User: How can a small helical binder cover a surface where greasy side chains lie among charged groups and polar backbone? The target is an Xcc1710-like domain-containing protein from Gammaproteobacteria, possibly just one domain of it.

Target sequence: MKLNIDSSSARYIINAYETGRITVNNQVYSQSLIVTSDQLINQWEPARVEQIDATHILYLVELNPEIILLGTGKTLQFPHPELISIAMQQGIGFEVMDTGSACRTYNILSAEDRNIAAALIML

Starting minibinder: MEGLSAQEKIELFLKLFIETRPEFYEKMKKEKDPEKLKEDLEKYKKQAKERNKLMDEAAEMLQ

Folding the sequences together gives this model.
Amino acid sequence: MKLNIDSSSARYIINAYETGRITVNNQVYSQSLIVTSDQLINQWEPARVEQIDATHILYLVELNPEIILLGTGKTLQFPHPELISIAMQQGIGFEVMDTGSACRTYNILSAEDRNIAAALIML
Amino acid sequence: MEGLSAQEKIELFLKLFIETRPEFYEKMKKEKDPEKLKEDLEKYKKQAKERNKLMDEAAEMLQ
């Protein structure tokens, strides 16, 4: 796998992240959001990891990504294992990172033309 | 992991992430011993932190 920025077809690039704010395609968002290469969903309900339930994970699964990146805010927080298993049972990868790491990883992997859904909690 | 280029780290992340995750999940589905399940979960968390470090390092190298 090679990083190939010149051949990237991603429509959404994460420009910056700080606690409580993320900039995507030069527009600022302050709510939890989902970013894929061709969608930005600026209203994802969970504001904290403990608020995530099965319906939130199933929504991400329905986007049919190869990998879900969960950005957990300022610090790494693992959700209940049962939630992780929902995605894995569908053959979808599930990776948990603090949101800063998730933003950087999303940009790298989307530039590799991977089908990523980044679900990002801001705080 | 030491001495790897940024591209090699990305490739290793994808290899570890994609190729080994079905194996880990299948083990967890079969395991009924609560103590063994706890061990498997801690291994998952440790491996996730190691993969995250690969990508943070790759990102730093690409800046």
């Amino acid at each position: 796998m090679k990083l190939n920025i010149d051949s990237s077809s991603a429509r959404y690039i994460i420009n910056a992240y700080e606690t409580g704010r993320i900039t995507v395609n030069n527009q600022v968002y302050s709510q939890s959001l989902i970013v894929t290469s061709d969608q930005l969903i600026n209203q994802w309900e969970p504001a904290r990891v403990e608020q995530i339930d099965a319906t939130h994970i199933l929504y991400l699964v329905e986007l049919n990504p190869e990998i879900i990146l969960l950005g957990t805010g300022k610090t790494l927080q693992f959700p209940h294992p049962e939630l992780i298993s929902i995605a894995m049972q569908q053959g979808i990868g599930f990776e948990v990172m603090d949101t800063g790491s998730a933003c950087r990883t999303y940009n790298i992997l989307s530039a590799e033309d991977r089908n990523i859904a980044a679900a990002l909690i801001m705080l | 992991m030491e001495g790897l280029s940024a591209q090699e780290k990305i490739e290793l992340f994808l290899k570890l992430f994609i190729e080994t995750r079905p194996e880990f999940y299948e083990k967890m589905k079969k395991e009924k011993d609560p103590e063994k399940l706890k061990e498997d979960l801690e291994k998952y968390k440790k491996q996730a932190k190691e993969r995250n470090k690969l990508m943070d390092e790759a990102a730093e190298m690409l800046q």

Model: It has to bury nonpolar surface while finding partners for the polar groups it takes away from water. This binder presents two helices to the site. Each round is compared with the reference, the best design so far. All structures and outcomes here are computed predictions, with no experimental test behind them.

User: What does K45→I do in the binder's second helix?

Model: The predicted effect of K45→I is negative. K45 rests against target F78, whereas the isoleucine variant cannot be placed reliably. Isoleucine branches next to the backbone, which may suit this helical position less than lysine's flexible chain.

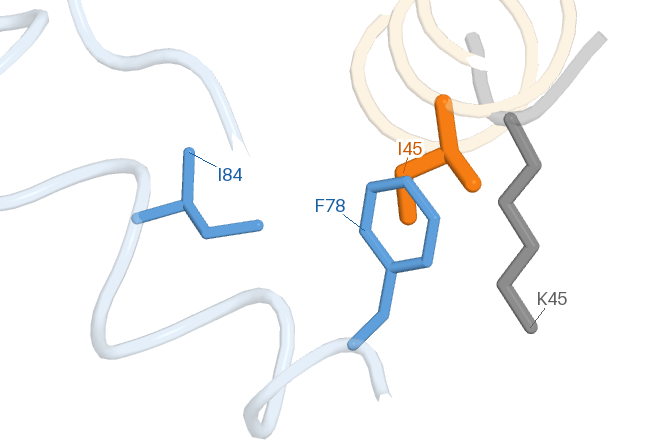
K45→I beside target F78 and I84, with the old side chain gray, the new one orange and target residues blue. Each close-up shows one of several predicted models, with close polar atoms joined by dashes; the discussion ignores those that don't recur across predictions.

User: And A59→L, near the end of that helix?

Model: The modelled interface deteriorates. Alanine lies against target R104, and with leucine there is no dependable arrangement to inspect. Leucine's shape may fit poorly beside that arginine.

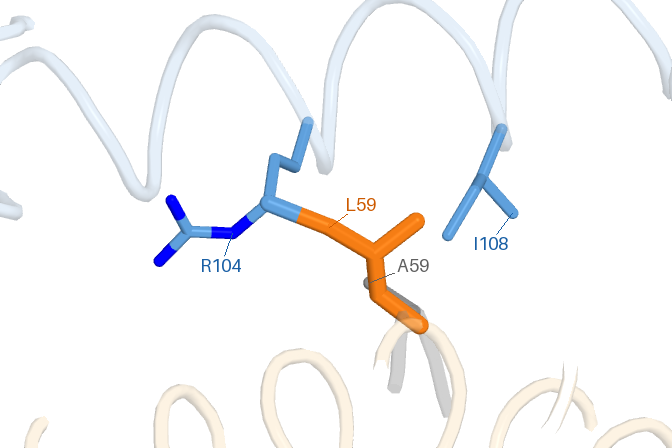
A59→L with target R104 and I108.

User: What about A59→E?

Model: Again the predicted effect is negative. Glutamate could in principle turn alanine's contact with target R104 into a salt bridge, but the binder's placement becomes uncertain. A nearby opposite charge is apparently not enough.

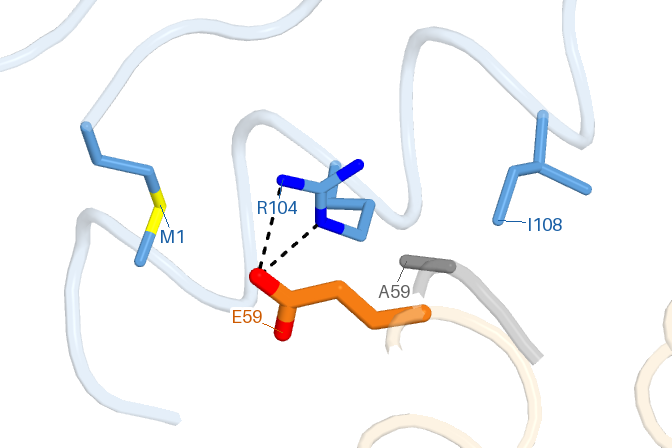
A59→E with target M1, R104 and I108.

User: How does L14→W fare in the first helix?

Model: The predicted effect is about neutral, so leucine stays. L14 only grazes target I67, L109 and R114, while tryptophan settles against them. Covering more of this patch seems to bring little by itself.

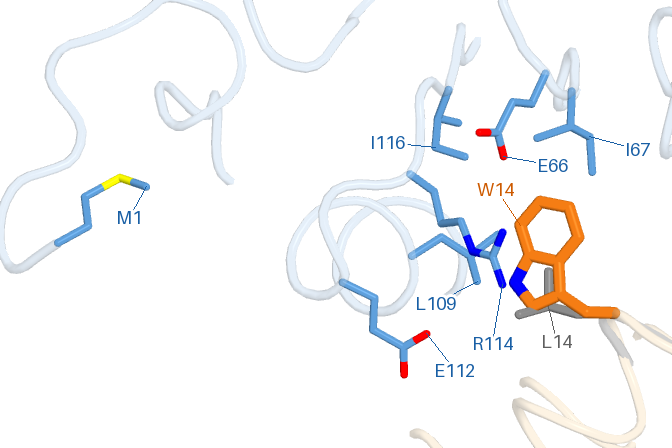
L14→W among target residues including I67, L109 and R114.

User: Suppose M55→I and A58→F come together in the second helix?

Model: The modelled interface deteriorates sharply. In the reference, M55 nestles against target T105, I108 and L109, and A58 just brushes I108. The variant has no trustworthy bound position. Losing methionine's flexible reach or crowding in a ring could be responsible, and this round cannot separate them.

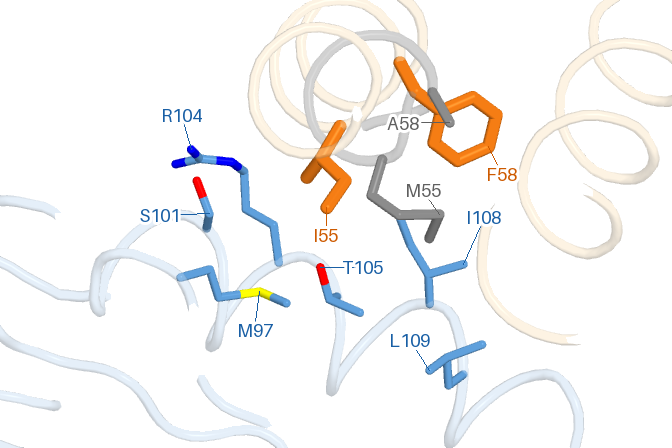
M55→I and A58→F near target M97, T105, I108 and L109.

User: What follows from E11→A with L14→Q, in the first helix?

Model: The modelled interface holds about level, and neither is kept. Binder position 11 makes no lasting target contact with either side chain. Q14 replaces leucine's glancing contacts by meeting target L109 and hydrogen bonding to R114, so a polar residue appears tolerable here.

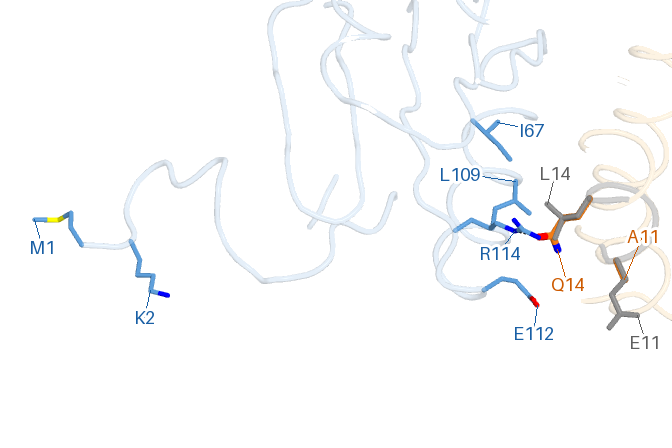
L14→Q and E11→A with target I67, L109, E112 and R114.

User: And R21→F, farther along that helix?

Model: This substitution has a negative predicted effect. R21 leans on target M88. A ring might seem a natural partner for methionine, yet no convincing complex emerges. The position may prefer a flexible or polar side chain.

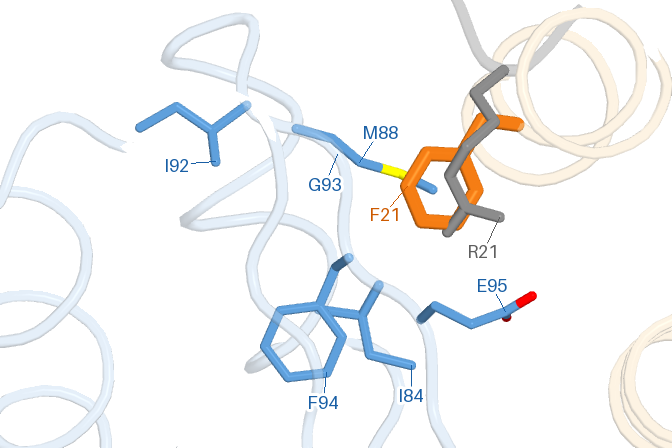
R21→F near target M88, I92, G93 and F94.

User: What happens with L41→W in the second helix?

Model: The modelled interface improves greatly, and this becomes the reference. Leucine scarcely reaches target P81, whereas tryptophan spreads across F78, P81 and I84. Its broad ring probably fills a nonpolar space that leucine leaves open.

Neighbours adjust too. Binder F24 and Y44 gain contact with target M88, and binder K49 with target F78. Meanwhile binder Y44 leaves F78, and binder Y25 leaves target S85.

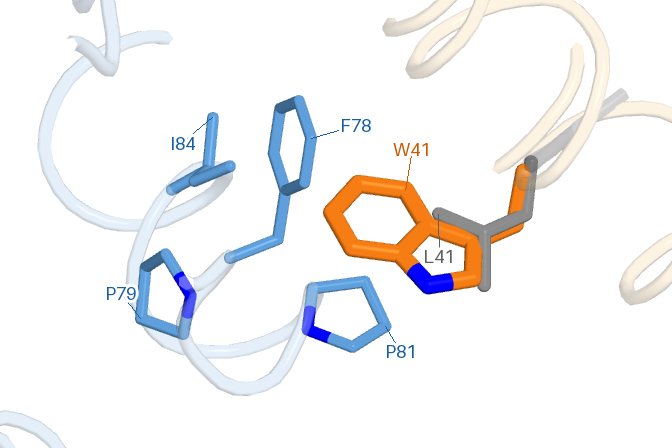
L41→W with target F78, P79, P81 and I84.

User: With W41 in place, what does R21→Q do?

Model: The predicted effect is positive, and Q21 is carried forward. Arginine in this reference touches target M88, I92 and G93. Glutamine keeps M88 and hydrogen bonds to the backbone of target F94. An amide can both donate and accept hydrogen bonds, which plausibly suits this strand in a way phenylalanine cannot. Binder Y44 gives up its own bond to the F94 backbone, while binder Y25 regains target S85.

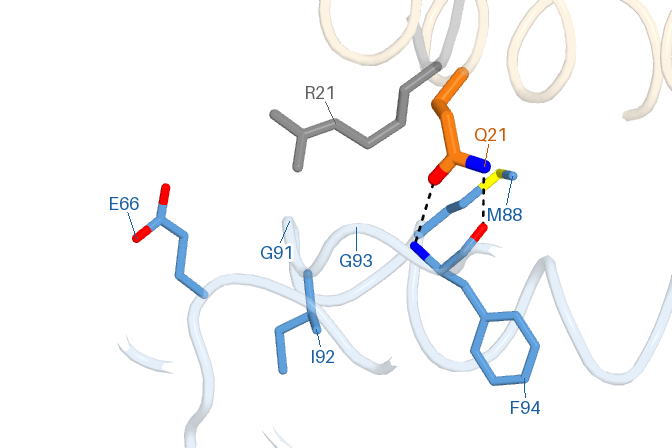
R21→Q beside target M88, I92, G93 and F94.

User: How about K45→L with R51→E, both in the second helix?

Model: The predicted effect is strongly negative. Leucine preserves lysine's contact with target F78, but R51's salt bridge to target E95 gives way to two negative charges close together. That repulsion is the likelier cause, although the substitutions are not separated. A new hydrogen bond from binder Y25 to target Q89 does not compensate.

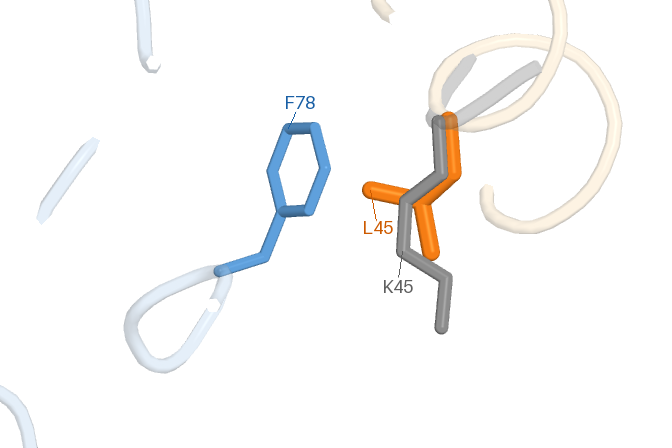
K45→L beside target F78.

User: And K49→F with A59→M, on the same helix?

Model: Here the modelled interface deteriorates severely. K49 lies along target L76 and F78, while phenylalanine finds no stable partner. M59 keeps target R104 and adds I108, but binder L62 loses I108 and binder M55 loses target M97. Methionine may displace its neighbours, though either substitution could account for the damage.

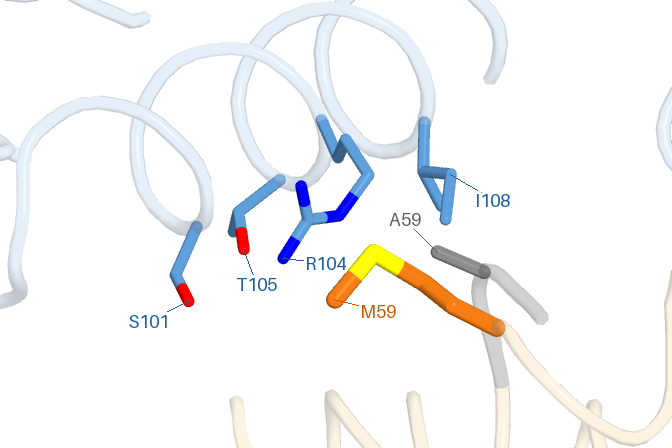
A59→M with target S101, R104, T105 and I108.

User: What comes of F17→Q with P22→K in the first helix?

Model: The modelled interface improves, and both join the reference. F17 covers target I67, G93, F94 and E95. Glutamine lets go of I67, keeps G93 and E95, and hydrogen bonds to the F94 backbone. P22 has no persistent target contact, and lysine only skims target M88.

Binder I18 also gains target M88, while binder Q21 reaches target I84 and bonds to the I92 backbone. The gain could come from satisfying the strand's polar groups, from removing a proline that strains the helix, or from both.

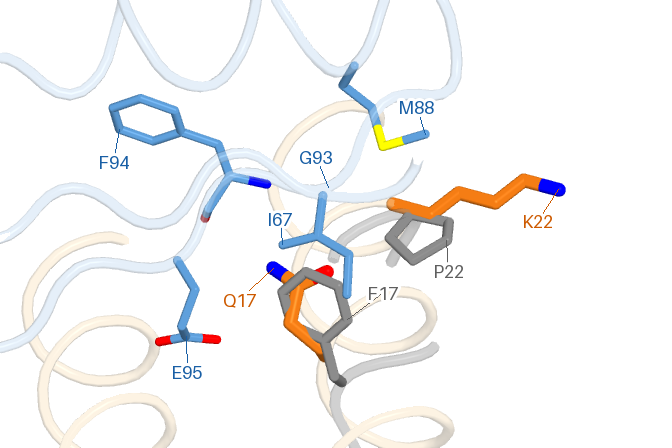
F17→Q and P22→K with target I67, M88, G93, F94 and E95.

User: What does Y25→F do, a little farther along?

Model: The predicted effect is essentially neutral, so tyrosine remains. Either ring sits against target S85, M88 and Q89, suggesting that the hydroxyl adds little in this reference. Binder M28 loses touch with target E82 at no evident cost.

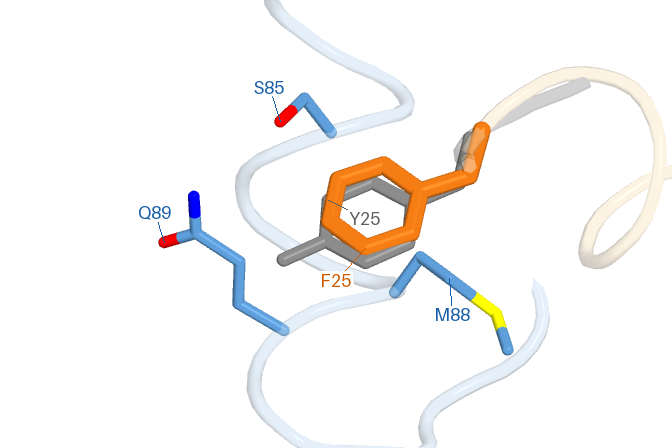
Y25→F beside target S85, M88 and Q89.

User: Back in the second helix, how does K45→M fare?

Model: The modelled interface is about as good as before, and lysine stays. Methionine meets target F78 as lysine does. Given the isoleucine result, a long unbranched chain may matter more than charge, although the reference differs between those rounds.

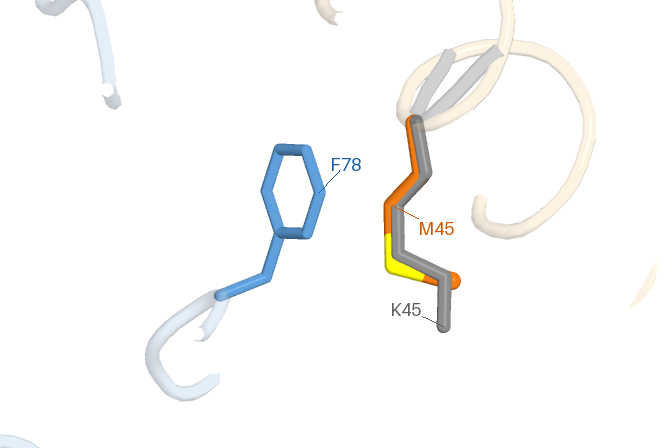
K45→M beside target F78.

User: What about L14→V with D56→Q, one on each helix?

Model: Together their predicted effect is close to neutral, and the reference stands. L14 now touches target L109 and R114, of which valine retains only R114. D56 hydrogen bonds to target S101 and forms a salt bridge with R104. Glutamine instead rests on S101 and bonds to its backbone, as well as to R104 and T105.

Elsewhere, binder F13 gains target T105, and binder M55 trades target M97 for L109. Binder N52 loses its bond to the target V96 backbone, and binder A59 loses R104. These gains and losses may cancel.

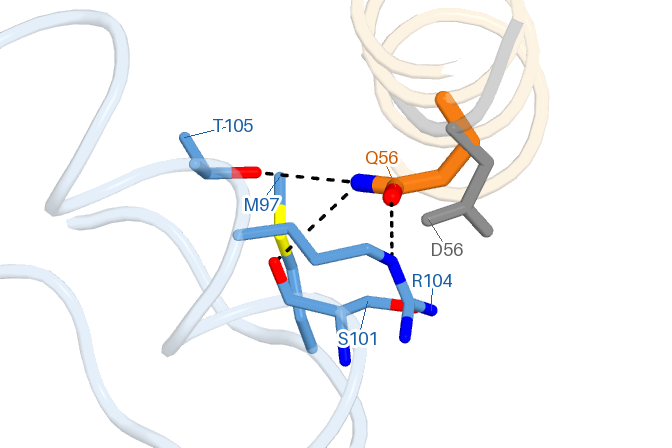
D56→Q with target M97, S101, R104 and T105.

User: And A59→N?

Model: The modelled interface neither improves nor deteriorates appreciably, so alanine is retained. Asparagine keeps the contact with target R104 and adds I108. Being compact, polar and uncharged, it may fit more easily than leucine or glutamate, though those comparisons use an earlier reference.

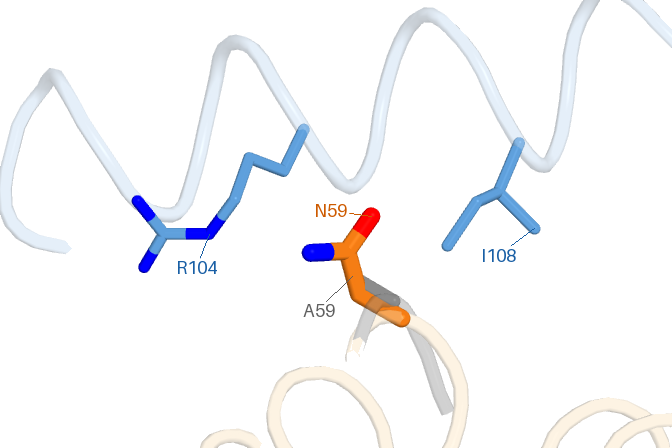
A59→N with target R104 and I108.

User: What does D56→E do?

Model: Its predicted effect is roughly neutral, and aspartate stays. Glutamate preserves the hydrogen bond to target S101 and the salt bridge to R104, while adding some packing against S101. The site seems to accommodate the extra carbon without benefiting from it.

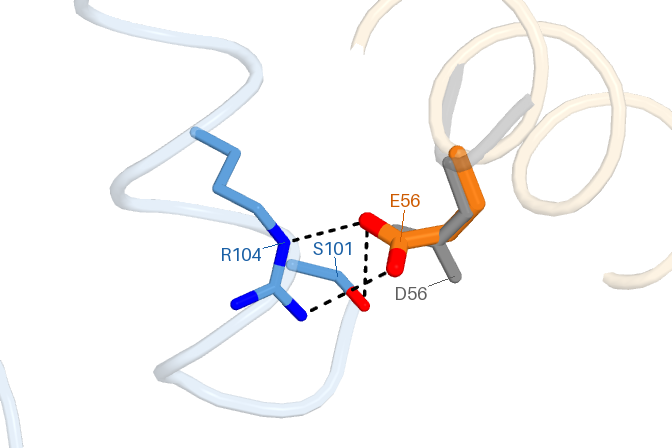
D56→E beside target S101 and R104.

User: Which design is best overall?

Model: It is the one carrying F17→Q, R21→Q, P22→K and L41→W. Its modelled interface improves greatly on the start and is predicted with confidence.

Final sequence: MEGLSAQEKIELFLKLQIETQKEFYEKMKKEKDPEKLKEDWEKYKKQAKERNKLMDEAAEMLQ

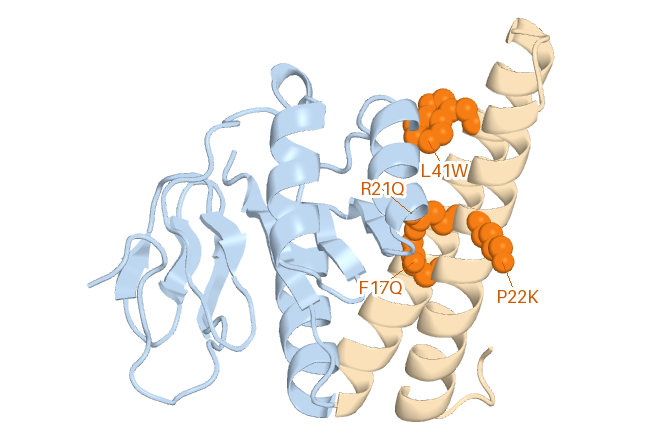
The whole final complex, with the target pale blue, the binder pale orange and side chains that differ from the start as orange spheres.

User: So what does this target want from a binder?

Model: The predictions favor a broad aromatic side chain at binder position 41, over target F78, P81 and I84. Around the target backbone at I92 and F94, they favor hydrogen bonding amides. Binder Q21 helps as a single substitution, while Q17 is supported only together with the replacement of P22.

The favored design also keeps binder R51 paired with target E95, and binder M55 against target M97, T105 and I108. Long flexible chains at binder positions 45 and 49 lie on target F78, a ring at 25 covers target M88, and a polar residue at 56 serves target S101 and R104. Binder position 14 tolerates varied chemistry.

The predictions disfavor isoleucine at binder position 45, phenylalanine at 21, and leucine or glutamate at 59, where alanine suffices. An acid facing target E95 is probably best avoided, as are the pairs M55→I with A58→F and K49→F with A59→M. Extra contact alone often brings no predicted gain, so the side chain should match what lies opposite it.